A glutamate on a β-strand, with further glutamates and several tyrosines and prolines around it, marked the site studied here on a GFA family protein from an unclassified Caballeronia. Such a surface offers a binder both negative charges to pair with and rings to lie against.

The target sequence was: MSRQFIHEGHCACGAVRVRVFAEPNEVNLCHCMTCRRIHGAPFGVYAIFARDAVEVSGDTIGWESSATGRRHHCPTCGSPVYLAFDGVPEIEVPTGIFDEIGLYPPEYEIWRDTAEPWHDAQGRPRYVRSRPQ

The starting binder was a nanobody of 122 residues: QVQLQESGGGLVQAGGSLRLSCAASGNIDGIVRTGWYRQAPGKEREFVASISLLGFTNYADSVKGRFTISRDNAKNTVYLQMNSLKPEDTAVYYCAVYDPRISGRGGVMDYWGQGTQVTVSS

Folding the sequences together gives this model.
Amino acid sequence: MSRQFIHEGHCACGAVRVRVFAEPNEVNLCHCMTCRRIHGAPFGVYAIFARDAVEVSGDTIGWESSATGRRHHCPTCGSPVYLAFDGVPEIEVPTGIFDEIGLYPPEYEIWRDTAEPWHDAQGRPRYVRSRPQ
Amino acid sequence: QVQLQESGGGLVQAGGSLRLSCAASGNIDGIVRTGWYRQAPGKEREFVASISLLGFTNYADSVKGRFTISRDNAKNTVYLQMNSLKPEDTAVYYCAVYDPRISGRGGVMDYWGQGTQVTVSS
Repeated sequence: MSRQFIHEGHCACGAVRVRVFAEPNEVNLCHCMTCRRIHGAPFGVYAIFARDAVEVSGDTIGWESSATGRRHHCPTCGSPVYLAFDGVPEIEVPTGIFDEIGLYPPEYEIWRDTAEPWHDAQGRPRYVRSRPQ
Repeated sequence: QVQLQESGGGLVQAGGSLRLSCAASGNIDGIVRTGWYRQAPGKEREFVASISLLGFTNYADSVKGRFTISRDNAKNTVYLQMNSLKPEDTAVYYCAVYDPRISGRGGVMDYWGQGTQVTVSS
């Protein structure tokens, strides 16, 4: 039986495509300042998948956003397309790149101290921040 | 601190079924993902299944279609229904949880149970 992707998306210009072959392990909403600046938006929303459940096609450019984290962008349009960490068997995909709306509602929020004051968590658990282990 | 207590393991004939339970207690407000892992003698611990807060589930290929993970929020308990058991499912099964208040990254679970033995005879 061949593997079939279940959902797909792409960067704004289409040069980078993402296909996923499983459900995410979880979906979070992050208010940290890096996420705000990367997206030019009040927060980022990430669906987190096992690395082997995600196929990325097309060239990306990466930059080290932290000691172990690399964020990858389309070199043409600048869209952020994924985030990965050394030694972590998961990959995080900004949910805004997916073609279908409504796939991945956020389940909880992190870095709440930098959330916009008008932000409504809609009953989601909100945590002050996440810490490295 | 979170405490996890697995139960429901035992000896079962091939083709049979077992239901494992993982009851969580303590400071559980931060648990956003629960997983089952297993370790057979002489082998590395491997992923079996996971469930997120809103019910996203994933399974290892070796158990897909035979095992089902579920959650009862009123009891703070996650279950693993194991059907069509095979001798290669013999292992100690551990539940583990991820808490973003402690961990900065997924894939590394923060708290682990003591494990429950599952033995499948042919």

Every structure and every verdict on binding came from a computed prediction of the interface, not from measurement.

That glutamate was target Glu26, and in the starting model Arg33 of the binder's CDR1 loop formed salt bridges with both it and target Glu90. CDR2 lay against target Glu23 and Glu107, while CDR3 reached target Tyr108, Tyr127 and Arg131. Each design made one change to the parent sequence, meaning the best sequence found up to that point.

## Design 1: p.Val32Met

The short version for p.Val32Met, in CDR1, was much worse predicted binding. Valine had rested against target Tyr108 and Tyr127, and methionine kept both partners while extending to Pro125. The contacts alone did not explain the loss, although a long, flexible chain may have suited these rings less well than a compact, branched one. Valine was retained.

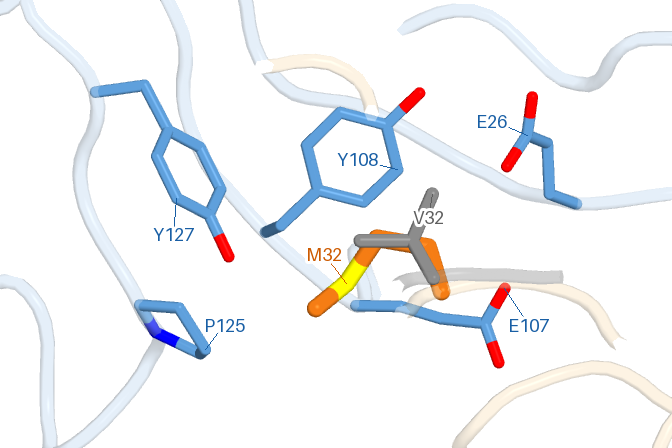
The p.Val32Met change, with the old side chain in gray, the new one in orange, and target residues including Tyr108, Pro125 and Tyr127 in blue. These views use one predicted model apiece and draw its polar contacts as dashes; a bond that most other predictions lack is treated as absent in the text.

## Design 2: p.Val108Leu

Applied to the parent sequence, p.Val108Leu was predicted to be neutral for binding. Neither valine nor leucine at this CDR3 position made a persistent contact with the target, so the extra carbon presumably had little to act upon. The change was not carried forward.

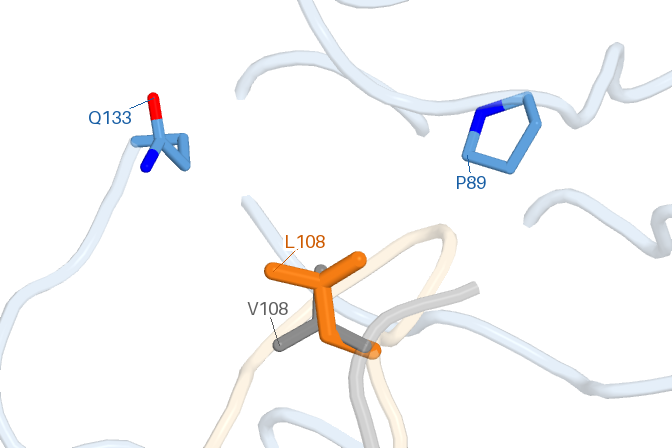
The binder's p.Val108Leu change, shown with target Pro89 and Gln133.

## Design 3: p.Gly107Leu

What p.Gly107Leu produced was far weaker predicted binding. The backbone of this CDR3 glycine had formed a hydrogen bond to target Glu90, whereas the leucine variant could not be placed reliably on the target. Glycine takes little room and permits unusual backbone angles, so a bulky replacement may have crowded or distorted the loop. The parent sequence stood.

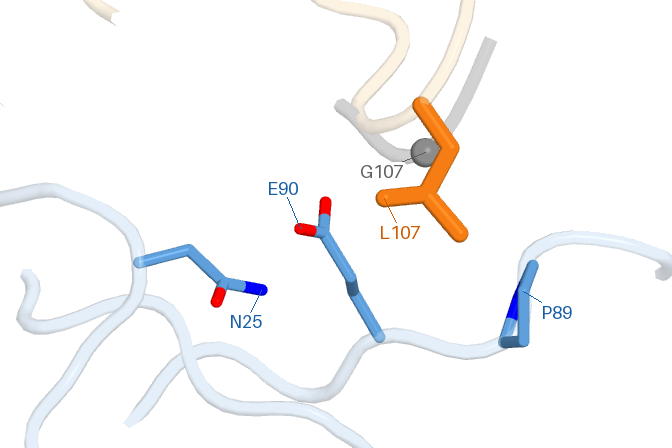
The binder's p.Gly107Leu change, shown with target Asn25, Pro89 and Glu90.

## Design 4: p.Arg33Tyr

The computed verdict on p.Arg33Tyr, in CDR1, was strongly detrimental. Arginine had lain against target Asn25 and Glu26 while pairing its charge with Glu26 and Glu90. No dependable arrangement emerged for the variant, but a neutral tyrosine cannot form those salt bridges, which was a plausible cause. Arginine stayed.

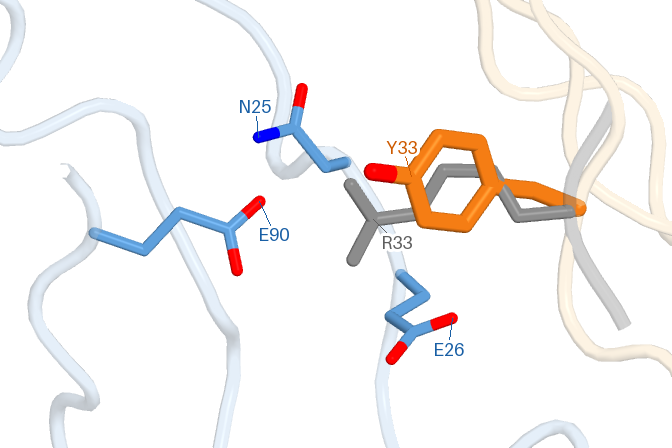
The p.Arg33Tyr variant laid onto the parent's pose, with target Asn25, Glu26 and Glu90.

## Design 5: p.Phe56Glu

It seemed that p.Phe56Glu left predicted affinity far lower. The phenylalanine in CDR2 had nestled among target Glu23, Pro24, Val27, Tyr104 and Glu107. The variant's position on the target was uncertain, but the change removed a broad nonpolar ring and probably brought a negative charge close to acidic neighbors. It was set aside.

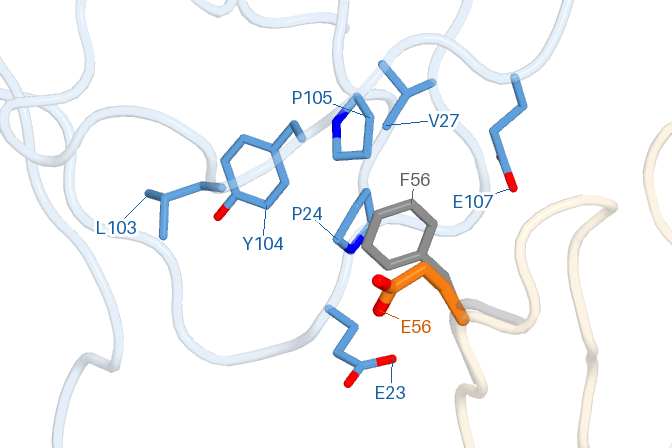
The p.Phe56Glu variant laid onto the parent's pose, with target residues including Glu23, Pro24, Val27, Tyr104 and Glu107.

## Design 6: p.Gly107Asn

Against the target, the p.Gly107Asn variant was predicted to perform worse than the parent sequence. Asparagine only grazed target Pro89, and the backbone hydrogen bond to target Glu90 disappeared. Elsewhere, binder Asn58 no longer leaned on target Glu23. As with leucine, the side chain may have been too large for this part of CDR3, and glycine was kept.

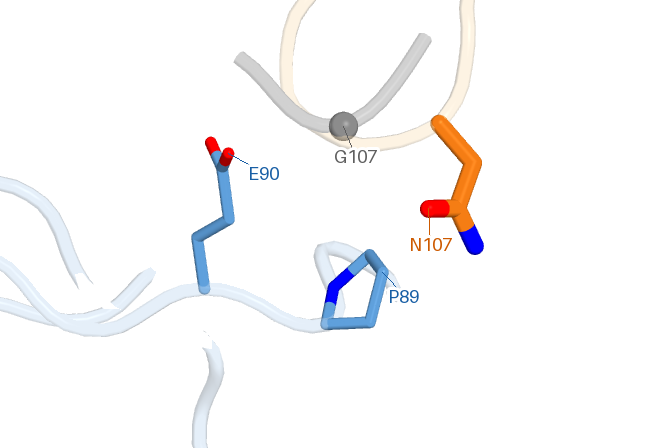
The binder's p.Gly107Asn change, shown with target Pro89 and Glu90.

## Design 7: p.Arg101Trp

In short, p.Arg101Trp gave much worse predicted binding. This CDR3 arginine had lain against target Tyr127, and tryptophan preserved that contact while adding Pro132. The contacts offered no clear reason for the decline. A rigid ring may have fitted less comfortably, or the positive charge may have been useful near an acidic site. Arginine remained.

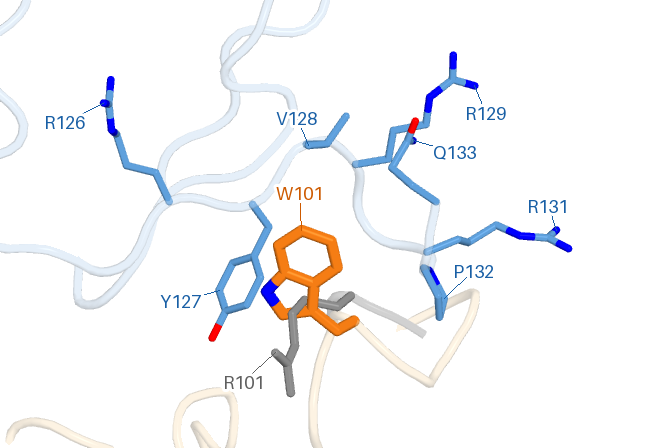
The p.Arg101Trp change, with target residues including Tyr127, Arg129, Arg131 and Pro132.

## Design 8: p.Tyr98Lys

Applied to the parent sequence, p.Tyr98Lys favored binding in the prediction. Tyrosine at this CDR3 position had simply rested on target Glu26. Lysine kept that contact and added a salt bridge to the same residue, while binder Leu53 gained a contact with target Pro125. Supplying a complementary charge beside the glutamate was the likely benefit. This design became the parent sequence.

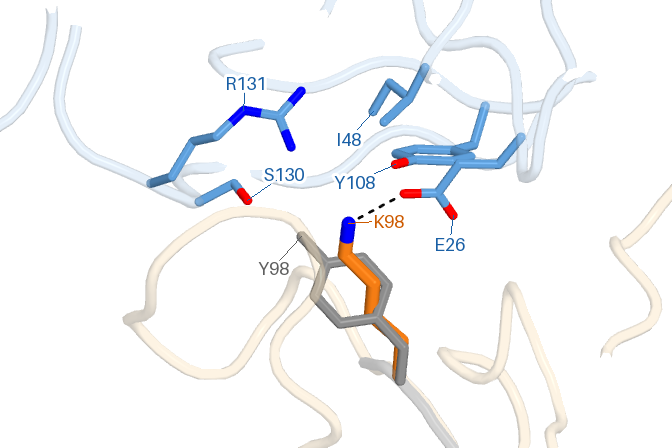
The p.Tyr98Lys change, with target residues including Glu26, Tyr108 and Arg131.

## Design 9: p.Leu53Tyr

What p.Leu53Tyr produced in CDR2 was weaker modelled binding. Leucine and tyrosine both touched target Glu107 and Pro125, and both made a backbone hydrogen bond to that glutamate. With the same partners before and after, the contacts left the difference unexplained. Leucine was retained.

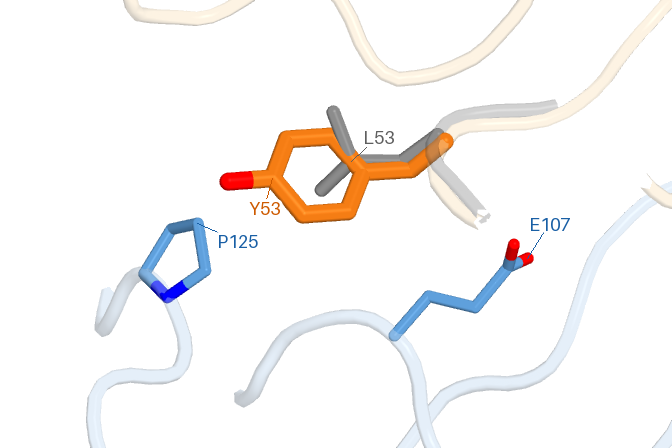
The p.Leu53Tyr change, shown with target Glu107 and Pro125.

## Design 10: p.Gly107Ser

The computed verdict on p.Gly107Ser was that it made little difference. Serine merely brushed target Glu90, without glycine's backbone hydrogen bond, and binder Arg105 gained a contact with target Leu83. That bond therefore appeared dispensable, at least in this parent. Size offered a better account of the series, since small serine was tolerated, asparagine was costly and leucine much more so. The parent sequence kept its glycine.

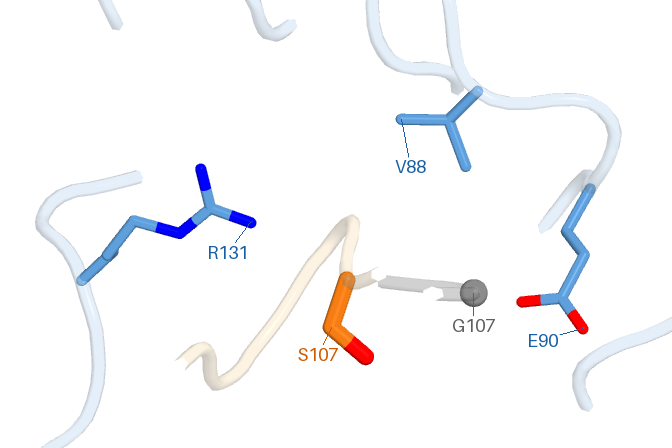
The binder's p.Gly107Ser change, shown with target Val88, Glu90 and Arg131.

## Design 11: p.Ser103Trp

It appeared that p.Ser103Trp left predicted affinity higher. Serine in CDR3 had scarcely reached target Ser130, whereas tryptophan spread across Ser130, Arg131 and Pro132. Its broad ring probably covered surface that had gone unused.

Other contacts shifted too, and may have contributed. Binder Pro100 gained a backbone hydrogen bond to target Ser130, binder Val108 met target Pro89, and binder Leu53 exchanged target Pro125 for Tyr108. The bond from binder Gly107 to target Glu90 was lost. Trp103 joined Lys98 in the parent sequence.

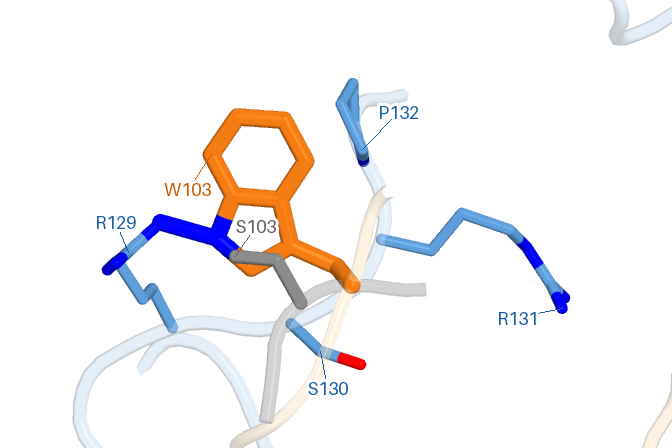
The p.Ser103Trp change, shown with target Arg129, Ser130, Arg131 and Pro132.

## Design 12: p.Lys98Arg

Against the target, the p.Lys98Arg variant was predicted to perform better than the parent sequence. Arginine preserved the packing and salt bridge with target Glu26 and added a hydrogen bond to target Tyr108. Like lysine, it lay near the positive charge of target Arg131. Its guanidinium group can donate hydrogen bonds in several directions, which probably let it serve glutamate and tyrosine together.

Binder Val32 now touched target Glu26, binder Ser52 ceased to, and binder Asn58 lost its hydrogen bond to the backbone of target Pro24. Arg98 was carried forward with Trp103.

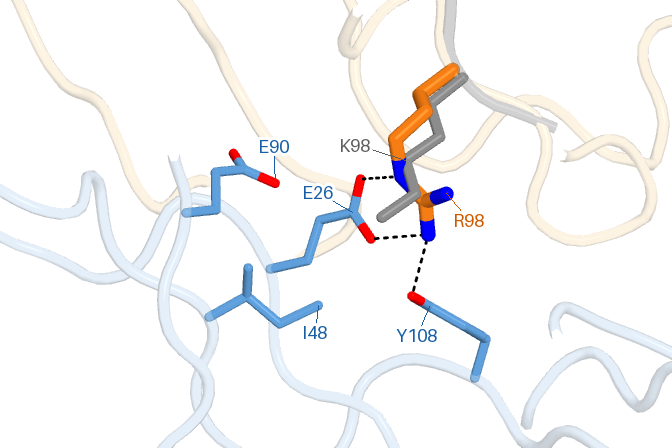
The p.Lys98Arg change, shown with target Glu26, Ile48, Glu90 and Tyr108.

## Design 13: p.Pro100Phe

The short version for p.Pro100Phe, in CDR3, was worse expected binding. Phenylalanine kept proline's contacts with target Tyr108 and Tyr127 and added Pro125 and Arg126, but gave up the backbone hydrogen bond to Ser130. Target Tyr127 also lost its hydrogen bond with the backbone of binder Asp29 and its contact with binder Val32, while binder Leu53 moved from target Tyr108 back to Pro125. The larger ring seemed to win its contacts at its neighbors' expense. Proline stayed.

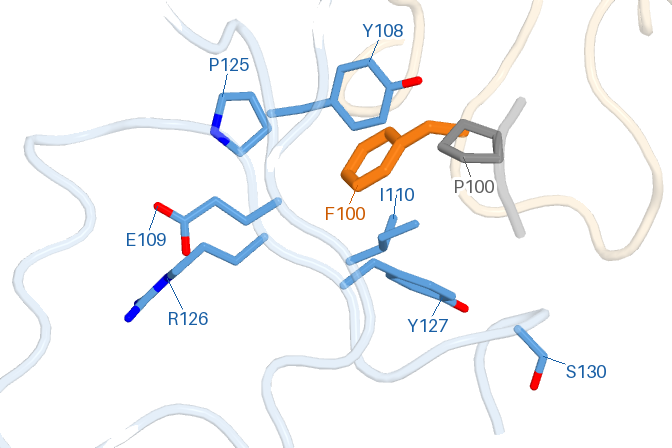
The p.Pro100Phe change, with target residues including Tyr108, Pro125, Arg126, Tyr127 and Ser130.

## Design 14: p.Arg33Tyr

Applied to a parent sequence that now held Arg98 and Trp103, p.Arg33Tyr again strongly disfavored predicted binding. This time the variant could be placed, and tyrosine lay against target Asn25 and Glu26 without the salt bridges to Glu26 and Glu90. Binder Arg98 acquired a bridge to target Glu90 but lost its packing on Glu26. Binder Val32 also parted from target Tyr127, and binder Leu53 traded target Tyr108 for Pro125. A nearby arginine apparently could not stand in for Arg33, which was retained.

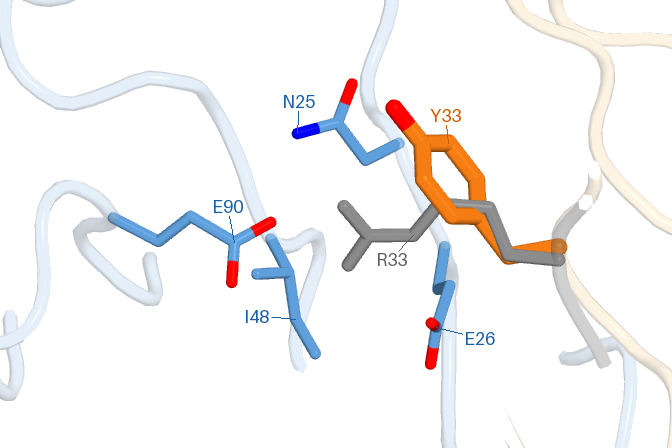
The p.Arg33Tyr change, shown with target Asn25, Glu26, Ile48 and Glu90.

## Design 15: p.Arg33Gln

What p.Arg33Gln produced was weaker predicted binding. Glutamine touched target Glu26 and formed a hydrogen bond with it, but lacked arginine's salt bridges and its contact with target Asn25. The penalty was smaller than for tyrosine, suggesting that a flexible, neutral donor recovered part of what the charge had supplied. The parent sequence was unchanged.

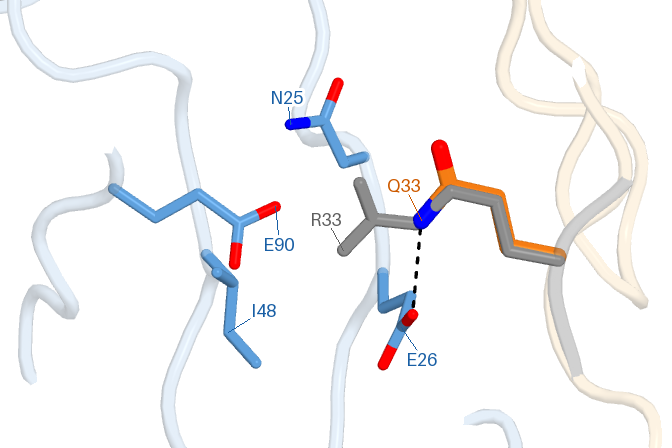
The p.Arg33Gln change, shown with target Asn25, Glu26, Ile48 and Glu90.

## Design 16: p.Leu54Ala

The computed verdict on p.Leu54Ala, in CDR2, was detrimental. Alanine kept the packing and backbone hydrogen bond with target Glu107 but no longer reached target Pro105. Binder Asn58 regained its bond to the backbone of target Pro24, which apparently did not repay the lost nonpolar contact. Leucine was kept.

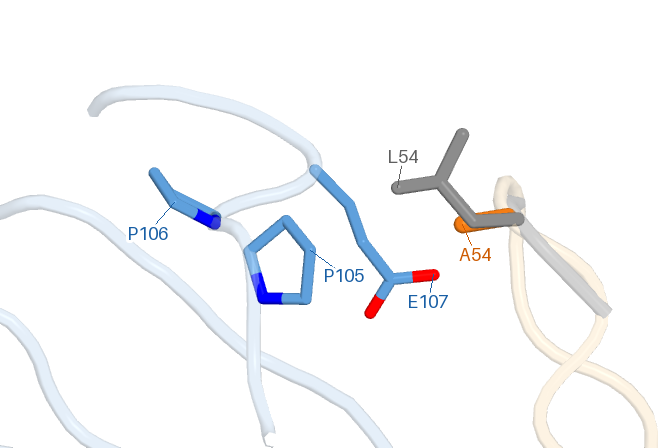
The p.Leu54Ala change, shown with target Pro105, Pro106 and Glu107.

## Design 17: p.Arg101Tyr

It seemed that p.Arg101Tyr left predicted affinity lower. Tyrosine gave up arginine's contact with target Tyr127 and only skimmed Val128 and Arg129. Since tryptophan had kept that contact and still fared badly, the loss of charge or flexibility was a more plausible common cause. The change was not adopted.

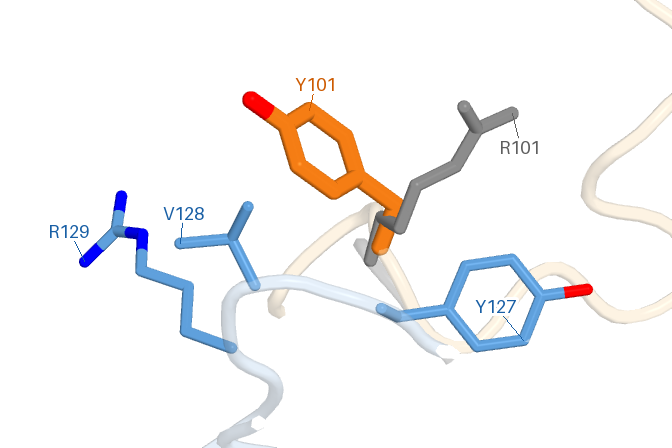
The p.Arg101Tyr change, shown with target Tyr127, Val128 and Arg129.

## The resulting binder

The best sequence was that of design 12, which differed from the start by p.Tyr98Arg/p.Ser103Trp. It was predicted to bind far better than the starting nanobody, and its interface was modelled with confidence.

Its sequence was: QVQLQESGGGLVQAGGSLRLSCAASGNIDGIVRTGWYRQAPGKEREFVASISLLGFTNYADSVKGRFTISRDNAKNTVYLQMNSLKPEDTAVYYCAVRDPRIWGRGGVMDYWGQGTQVTVSS

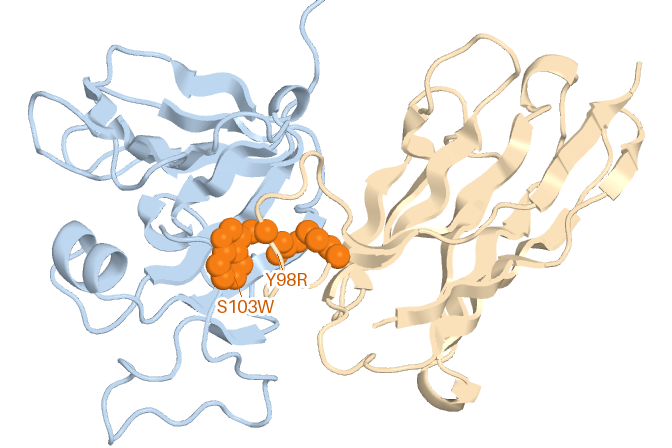
The whole final complex, with the target in pale blue, the binder in pale orange, and the side chains that differ from the start as orange spheres.

The predictions favored positive charge facing the target's strand glutamates, with binder Arg33 bridging target Glu26 and Glu90, and binder Arg98 linking target Glu26 and Tyr108. They also favored a broad ring at binder position 103, over target Ser130 to Pro132. In CDR2, nonpolar Leu53, Leu54 and Phe56 were preferred around target Glu107, which was also held by hydrogen bonds. Beside target Tyr127, the preferred binder residues were compact Val32 and Pro100 and flexible, charged Arg101.

The changes to avoid in the binder, by the same predictions, were neutral residues at position 33, an acid at 56, a shortened side chain at 54, methionine at 32, aromatic rings at 53, 100 or 101, and side chains larger than serine at 107. Touching more of the target was not enough in itself: the predicted gains came from matching a charge, adding a hydrogen bond and covering surface that a small residue had hardly reached.